Researcher: The binder covers a helix, a neighbouring strand and nearby loops on the FMN-dependent NADH:quinone oxidoreductase of Trichlorobacter lovleyi. It is an antibody Fv, with heavy (HC) and light (LC) chains each numbered sequentially.

Target: MANILYITCNLKPREQSRSLTIGNEFLKRYSERHPEDRIDFLDLYRDPIQRIDTDVLNGWGKLRTGASFDLLSEDEVRKIGRIGALADQFVATDKYVFVTPMWNLGFPAELKMYIDTVCVVGKTFTYTESGAVGLLRGMGKKCLHIHSCGGFHCGSADDHSVPYLKSVMNFMGIEDFRSVVVEGMDALPHRAEEFMDKALAESREAAALF

Starting binder: VH: EVQLQESGPSLVKPSQTLSLTCSVTGDSITYGQWSWIRKFPGNKLEYMGYINLGGKALYHPSLKSRISITRDTSKNQHYLQLSSVTTEDTATYYCANLSYGYWGEGTLVTVSA VL: DIVLTQSPATLSVTPGDSVSLSCRASQSVGNRLHWYQQKSHESPRLLIKYTSQLESGIPSRFSGSGSGTDFTLSINSVETEDFGMYFCQQSSQFPYTFGGGTKLEIK

Predicted starting complex, target first:
């Protein structure tokens, strides 16, 4: 039995979102094969992400000097606690599925804020004399990135979405990273159904191997 | 806004099958896990089971021989059937999606002769 | 099955008091412990998910803490609308289970 963290950052209704449609097909097939696995849903627009702000930096500064939690302000405790809870959830997860649209050659800003909360010294990575090292390697963790874009950007220098997420997951030690990408949906609208059918087939194959 | 509404009979005779419908608006039941939960007199809650995105249902072991959870994705409804009911099945029945905290209004089902 | 034991069964308080409700699991549930409020003749309302994540729209006077087997729901300065039943629920192992509840009532 594994637990899956299914992370979405989409504001569109599911019937209007290409990436959510592909993600749903993935989950449908995965759930047929693994009915007892737990799926945790994290919608980054529904579930508030604590951005790193002045209270967070000040609270971490106090803790770094050896202050106990009862010396932190109410806001500092609440905000640091929220970051810690998200990071702990991330660490406890076996398999990660990110479902994102391409916005401005990347993904929505909410995913970057989430990444800021889960990349935590001592939880997901640490420093050594030879540099940073991921703490999550060797745990059999897997990641799938389901990504949609209107143009053709995958594998080009313009793609700052799939390669970035892969780099961050690898940085934390999660090296089994795969993607299902649908492209060209706006550039070649007359072929959109063909592109979508291919991505759906790839998502079903990904579900079989994940 | 997502809304869940239970419907079905409020009175069922012992040994009959309790059948309830959950109608969902505002989201698709092909996404997430859709559950049935009941609340007994005395405020005890029991998680009866759920149907997942793949159409597979998991049931509480104590109910496994007499429960069925199914769905109709074209109507955006999911269903509870509980066979061979007794007075101990008298409860308020809720449909829910616990991942998002969605609960129906609940429907009281009384099992009596 | 994982048994969730809530204590106290009833907690009588005056508005403005701060309170803590306990939930203990018979085995570790990790962070997969959630808190619900249910007022008379209403459906349960999710307050806290995954131990400490406040659900959108829930007042900040509610907070959750704990890990593994020992969990706490805290209400800082109870308001009159807070009276009712409180349930913990685990989603670590199927079948998922609820605690027996704590009734928060006016003194």
């Amino acid at each position: 039995m594994a637990n899956i963290l299914y992370i979405t950052c989409n504001l569109k209704p599911r019937e209007q979102s290409r990436s959510l449609t592909i993600g749903n097909e993935f989950l449908k097939r995965y759930s047929e094969r693994h009915p007892e696995d737990r799926i945790d849903f994290l919608d980054l627009y529904r579930d508030p992400i604590q951005r790193i702000d002045t209270d967070v930096l000040n609270g971490w500064g106090k803790l770094r000097t050896g202050a106990s939690f009862d010396l932190l302000s109410e806001d500092e405790v609440r905000k640091i606690g929220r970051i810690g809870a998200l990071a702990d959830q991330f660490v406890a997860t076996d398999k990660y599925v990110f479902v994102t649209p391409m916005w401005n050659l990347g993904f929505p800003a909410e995913l970057k804020m989430y990444i800021d909360t889960v990349c935590v010294v001592g939880k997901t990575f640490t420093y050594t004399e030879s540099g940073a090292v991921g703490l999550l390697r060797g745990m059999g963790k897997k990641c799938l990135h389901i990504h949609s874009c209107g143009g053709f950007h995958c594998g080009s220098a313009d793609d700052h979405s799939v390669p970035y997420l892969k780099s961050v997951m690898n940085f934390m030690g999660i090296e089994d990273f795969r993607s299902v990408v649908v492209e060209g949906m706006d550039a070649l609208p007359h072929r959109a159904e063909e592109f979508m059918d291919k991505a759906l087939a790839e998502s079903r194959e990904a579900a079989a191997l994940f | 806004e997502v809304q869940l509404q239970e419907s079905g009979p409020s009175l069922v005779k012992p040994s009959q099958t309790l059948s309830l419908t959950c109608s969902v608006t505002g989201d698709s039941i092909t996404y997430g896990q859709w559950s049935w939960i009941r609340k007994f007199p005395g405020n005890k809650l029991e998680y009866m089971g759920y149907i997942n995105l793949g159409g597979k249902a998991l049931y509480h072991p104590s109910l496994k021989s007499r429960i069925s959870i199914t769905r109709d994705t074209s109507k955006n409804q999911h269903y509870l059937q509980l066979s061979s009911v007794t007075t101990e099945d008298t409860a308020t029945y809720y449909c829910a999606n616990l991942s998002y905290g969605y609960w129906g209004e609940g429907t009281l089902v009384t099992v009596s002769a | 099955d994982i048994v969730l034991t809530q204590s106290p069964a009833t907690l009588s308080v005056t508005p403005g008091d701060s309170v803590s409700l306990s939930c203990r699991a018979s085995q570790s549930v990790g962070n997969r412990l959630h808190w619900y409020q249910q007022k008379s003749h209403e459906s349960p309302r999710l307050l806290i998910k995954y131990t400490s994540q406040l659900e959108s729209g829930i007042p900040s006077r509610f907070s959750g803490s704990g890990s593994g087997t020992d969990f706490t729901l805290s209400i800082n300065s109870v308001e009159t609308e807070d009276f009712g039943m409180y349930f913990c629920q685990q989603s670590s192992q199927f079948p998922y289970t609820f605690g027996g509840g704590t009734k928060l009532e006016i003194k």

What is that surface like?

Modeller: It mixes hydrophobic residues, such as Leu27 and Phe41, with charged ones, including Arg14, Arg38, Asp40 and Arg46. Every structure and binding outcome here is computed rather than measured.

Researcher: The starting design is our incumbent. HC Asp27 forms a salt bridge with target Arg14, and HC Asn52 hydrogen-bonds to the backbone of target Ser31. What about Asp27 to Ser with Asn52 to His?

Modeller: Predicted affinity is far lower, and the mutant cannot be placed reliably. Serine gives up the charge and histidine may fit poorly beside Ser31, but their effects are inseparable.

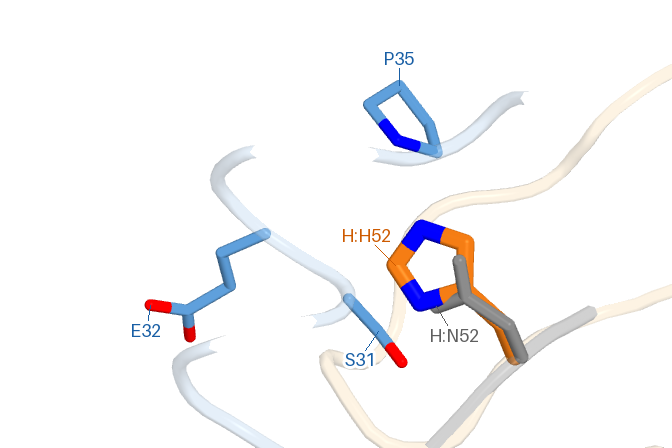
HC Asn52 to His near target Ser31, Glu32 and Pro35, with the old side chain gray, the new one orange and target residues blue. These views use one predicted model apiece and draw its polar contacts as dashes; some don't hold up in repeat predictions, and the text doesn't count them.

Researcher: HC Lys56 rests against target Pro35, while LC Leu54 grazes target Arg82. Suppose Lys56 goes to Thr and Leu54 to Val?

Modeller: The modelled interface deteriorates sharply, leaving no trustworthy binding arrangement. Threonine may be too short to reach Pro35, though valine could also disturb its own loop.

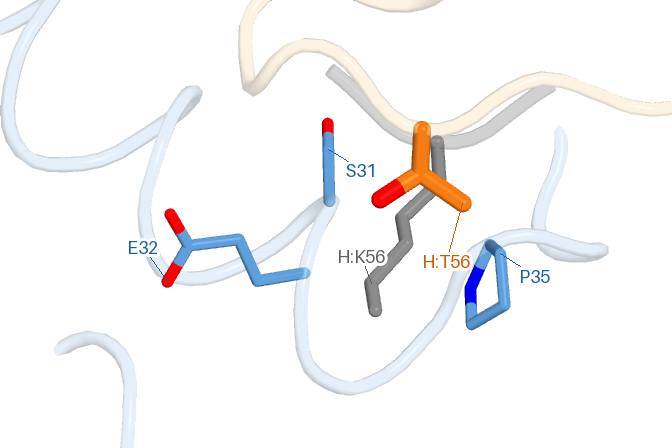
HC Lys56 to Thr, overlaid on the earlier pose, with target Ser31, Glu32 and Pro35.

Researcher: LC Gln53 only brushes target Ala85, Leu86 and Gln89. How does Gln53 to Phe fare?

Modeller: Predicted affinity increases, making this mutant the incumbent. The ring lies against all those residues and target Arg82. It probably buries nonpolar helix surface that glutamine leaves largely uncovered.

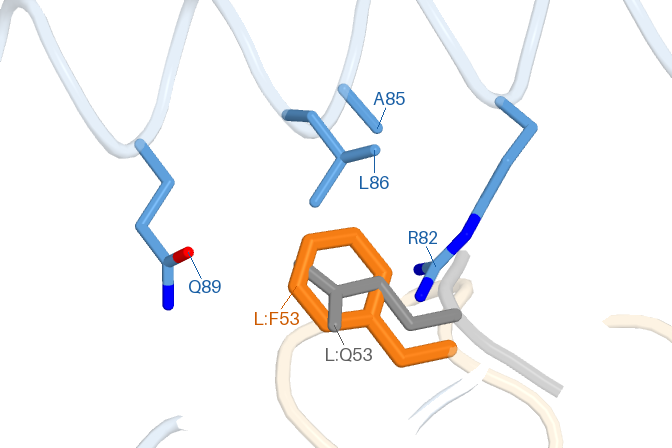
LC Gln53 to Phe with target Arg82, Ala85, Leu86 and Gln89.

Researcher: LC Ser92 makes a backbone hydrogen bond to target Arg38. What happens with Ser92 to Lys?

Modeller: It is strongly disfavored by the calculation, and the binder's position becomes uncertain. Lysine retains the backbone groups, so I suspect its bulk or charge: target Arg38 already has LC Arg32 close by.

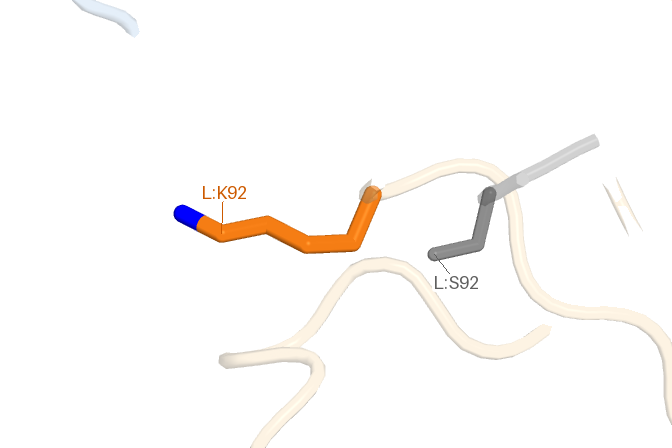
LC Ser92 to Lys, with no target residue near enough to draw.

Researcher: Next door, LC Ser91 has marginal contact with target Arg38. And Ser91 to Asn?

Modeller: Predicted affinity is essentially unchanged, so the incumbent stays. Asparagine is just as peripheral to Arg38 and apparently adds nothing useful.

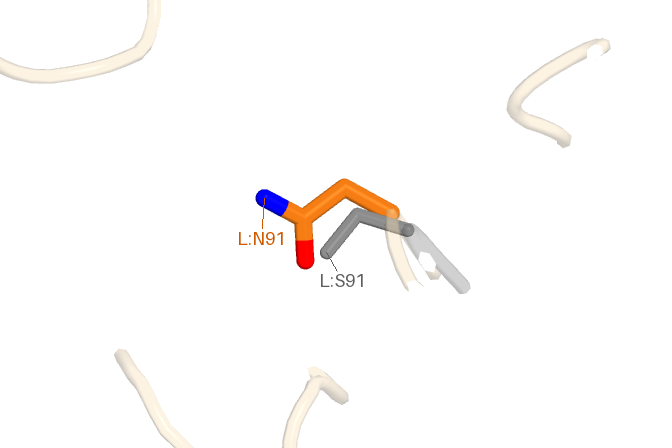
LC Ser91 to Asn, with no target residue within drawing range.

Researcher: HC Thr30 skims target Asn24, and HC Leu58 sits against target Pro35 and Glu36. What of Thr30 to Tyr with Leu58 to Phe?

Modeller: The pair is predicted to destabilize the complex greatly. Tyr30 hydrogen-bonds to target Glu25 and leans on Lys28, Phe58 keeps leucine's partners, and HC Lys56 gains a salt bridge to target Glu36. However, Lys56 leaves target Glu32, and HC Asn52 loses its hold on target Ser31. The larger rings may displace that loop.

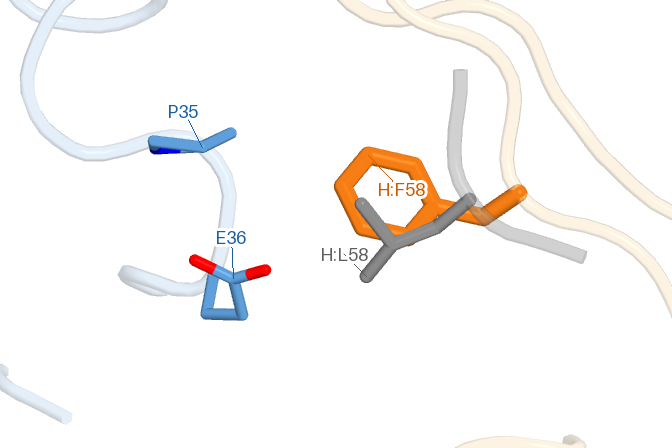
HC Leu58 to Phe with target Pro35 and Glu36.

Researcher: HC Leu53 contacts target Leu27 and Lys28. HC Tyr100 lies against target Phe41 and Arg46, with a backbone hydrogen bond to the latter. What about Leu53 to Pro with Tyr100 to Phe?

Modeller: The modelled interface improves, and both mutations enter the incumbent. Pro53 keeps leucine's partners and adds target Ser31, while Phe100 holds only Phe41 in this model. HC Thr30 gains a hydrogen bond to target Asn24, and HC Tyr31 bonds to target Arg14 and meets Leu27. Proline may seat the binder more snugly on the helix, but neither mutation is isolated.

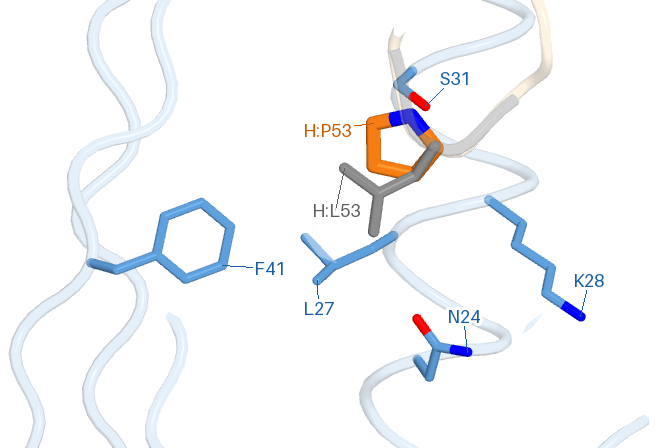
HC Leu53 to Pro with target Asn24, Leu27, Lys28, Ser31 and Phe41.

Researcher: HC Lys56 now touches target Glu32 and Pro35, HC Phe100 covers target Phe41, and HC Tyr102 just reaches target Arg14 and Arg46. Consider Lys56 to His, Phe100 to Val and Tyr102 to Asp.

Modeller: Predicted affinity decreases steeply, and no dependable pose emerges. Removing two aromatic rings and shortening the lysine plausibly costs too much packing, though I cannot apportion the loss.

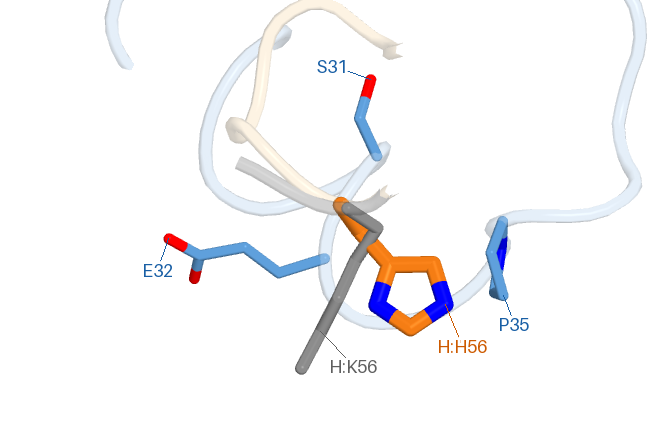
HC Lys56 to His with target Ser31, Glu32 and Pro35.

Researcher: HC Asp27 lies against target Arg14 in a salt bridge, HC Gln33 has no consistent partner, and HC Ser99 touches target Phe41. What follows from Asp27 to Glu, Gln33 to Asp and Ser99 to Asn?

Modeller: Predicted affinity is higher, so the incumbent takes all three. Glu27 keeps the salt bridge, Asp33 still lacks a steady partner, and Asn99 stays on Phe41. These contacts do not explain the gain; glutamate's reach or extra negative charge facing an arginine-rich surface might contribute.

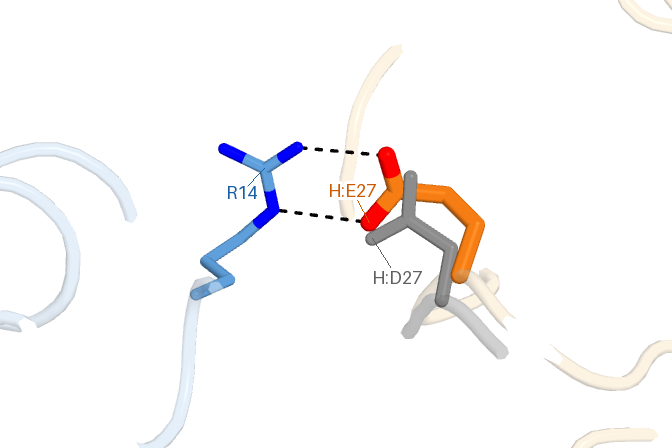
HC Asp27 to Glu with target Arg14.

Researcher: HC Asn52 bonds to target Ser31. In this incumbent, HC Phe100 touches target Phe41 and Arg46, bonding to Arg46 through its backbone. How about Asn52 to Leu with Phe100 to Tyr?

Modeller: The calculation disfavors this mutant heavily. Tyr100 keeps those contacts and adds a hydrogen bond to target Arg14. Leu52 touches target Ser31 and Pro35 but cannot hydrogen-bond through its side chain, and HC Lys56 leaves target Glu32. Since earlier incumbents accommodate Tyr100, leucine is the likelier cause.

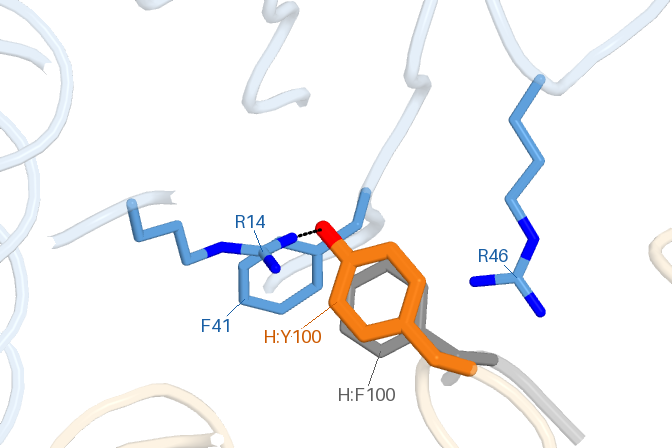
HC Phe100 to Tyr with target Arg14, Phe41 and Arg46.

Researcher: HC Gly54 makes a backbone hydrogen bond to target Ser31. What does Gly54 to Pro do?

Modeller: It is predicted to destabilize the complex severely. Proline touches target Lys28, Ser31 and Glu32, but the bond disappears. HC Asn52 also loses Ser31, and HC Thr30 loses Lys28. Proline has no backbone NH and cannot adopt many of glycine's conformations, so it probably distorts the turn.

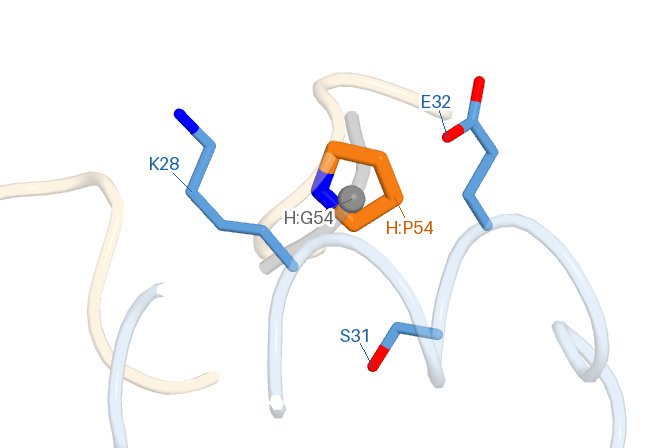
HC Gly54 to Pro with target Lys28, Ser31 and Glu32.

Researcher: HC Glu27 pairs with target Arg14. HC Tyr31 nestles among target Tyr6, Arg14, Leu27 and Phe41, hydrogen-bonding to Arg14, and HC Asn52 holds target Ser31. What about Glu27 to Asp, Tyr31 to Phe and Asn52 to Gln?

Modeller: Predicted affinity is lower. Asp27 retains the salt bridge, and Phe31 keeps the packing and adds target Asn24, but loses the hydrogen bond. Gln52 switches to the backbone of target Pro35, HC Lys56 leaves target Glu32, and LC Lys49 approaches the like-charged target Arg46. The retained ring and backbone bond may limit the damage.

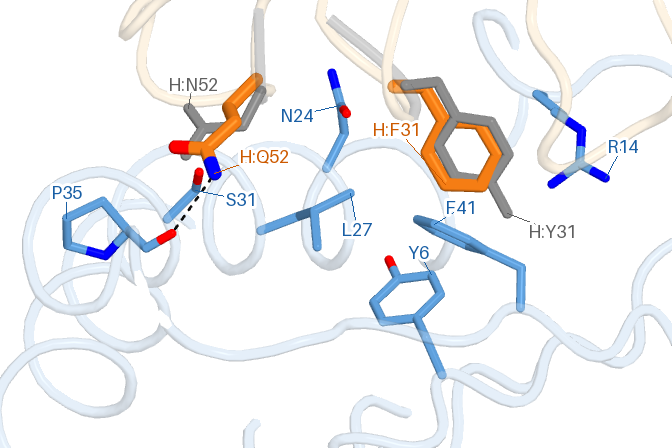
HC Tyr31 to Phe and Asn52 to Gln with target Tyr6, Arg14, Asn24, Leu27, Ser31, Pro35 and Phe41.

Researcher: HC Thr30 bonds to target Asn24 and touches Lys28, while HC Phe100 spans target Phe41 and Arg46. And Thr30 to Glu with Phe100 to Asp?

Modeller: The modelled interface deteriorates greatly. Glu30 forms a salt bridge with Lys28, Asp100 forms one with Arg46, and HC Leu58 gains contact with target Pro35. Yet the Asn24 bond and the ring's contact with Phe41 vanish. Charge pairs pay to shed water and probably cannot make up those losses.

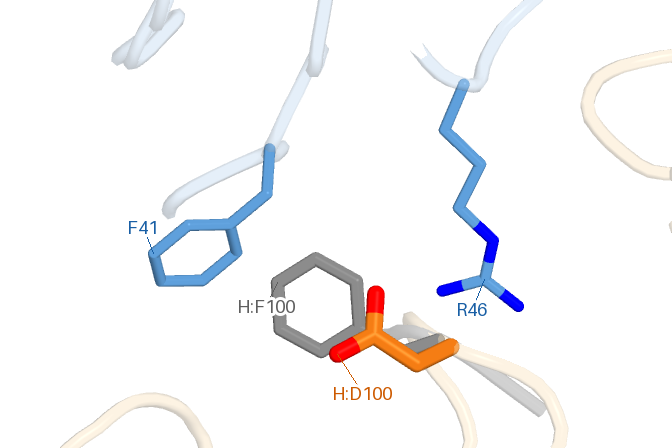
HC Phe100 to Asp with target Phe41 and Arg46.

Researcher: Take HC Tyr31, set among target Tyr6, Arg14, Leu27 and Phe41, and HC Phe100, against target Phe41 and Arg46. What about Tyr31 to Leu with Phe100 to Tyr?

Modeller: Predicted affinity decreases by a wide margin. Leu31 scarcely reaches target Asn24 and Leu27, and HC Gly54 loses its bond to target Ser31. Tyr100 keeps Phe41 and the backbone bond to Arg46. Vacating the aromatic site at HC position 31 seems the main cost, although Tyr100 may contribute.

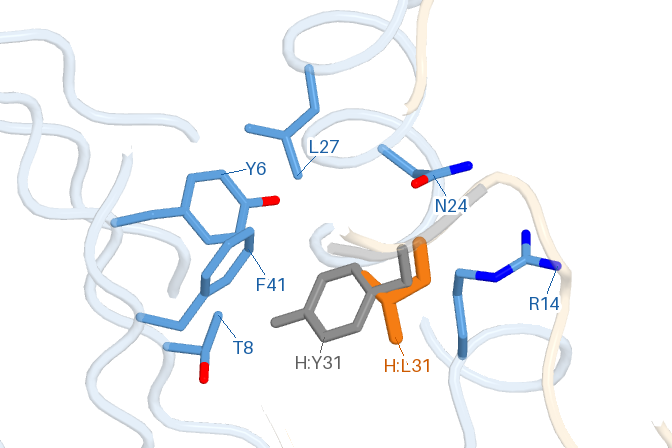
HC Tyr31 to Leu with target Tyr6, Thr8, Arg14, Asn24, Leu27 and Phe41.

Researcher: LC Ser56 lies at the fringe of target Arg46. What about Ser56 to Ala?

Modeller: The modelled interface is about the same, and the incumbent remains. Alanine also only grazes Arg46, suggesting the hydroxyl matters little. A new hydrogen bond from LC Arg32 to target Asn3 brings no evident benefit.

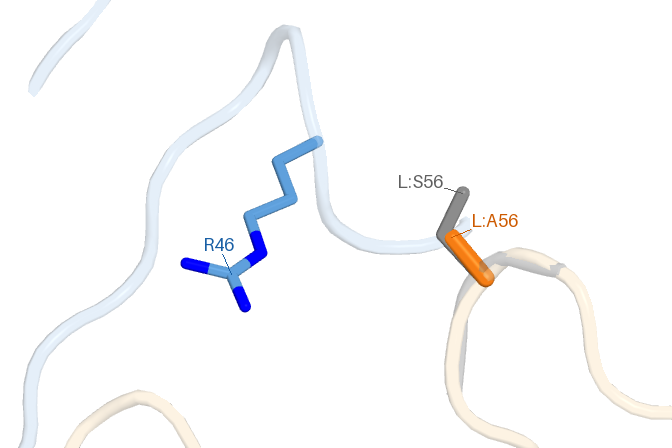
LC Ser56 to Ala with target Arg46.

Researcher: Which design is best overall?

Modeller: The one carrying HC Glu27, Asp33, Pro53, Asn99 and Phe100 with LC Phe53. Its predicted affinity is far higher than the starting design's, and its interface is confidently modelled.

Final binder: VH: EVQLQESGPSLVKPSQTLSLTCSVTGESITYGDWSWIRKFPGNKLEYMGYINPGGKALYHPSLKSRISITRDTSKNQHYLQLSSVTTEDTATYYCANLNFGYWGEGTLVTVSA VL: DIVLTQSPATLSVTPGDSVSLSCRASQSVGNRLHWYQQKSHESPRLLIKYTSFLESGIPSRFSGSGSGTDFTLSINSVETEDFGMYFCQQSSQFPYTFGGGTKLEIK

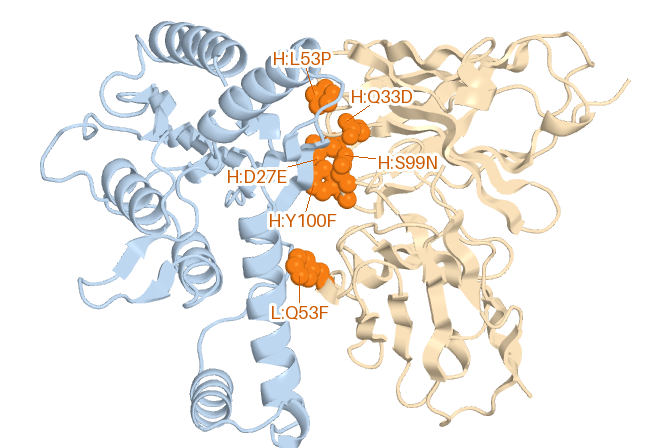
The final complex, with the target pale blue, the binder pale orange and side chains differing from the start as orange spheres.

Researcher: What does this target want from a binder?

Modeller: The predictions favor aromatic rings on its nonpolar patches: HC Tyr31 among target Tyr6, Leu27 and Phe41, HC Phe100 on Phe41, and LC Phe53 on target Ala85 and Leu86. Against target Ser31 they favor a compact turn of HC Asn52, Pro53 and Gly54, flanked by small, polar Thr30 and long Lys56.

The best model also pairs charges: HC Glu27 with target Arg14, and LC Arg32, Lys49 and Glu55 with target Asp40, Asp47 and Arg46, respectively. LC Tyr50 hydrogen-bonds to Asp40, and HC Tyr102 to Arg46. The LC pairings go untested, and most HC preferences are inferred from combined mutations.

The calculations argue against lysine at LC position 92, proline at HC position 54, shrinking the central aromatics, or giving up the Ser31 hydrogen bonds, even for new contacts elsewhere.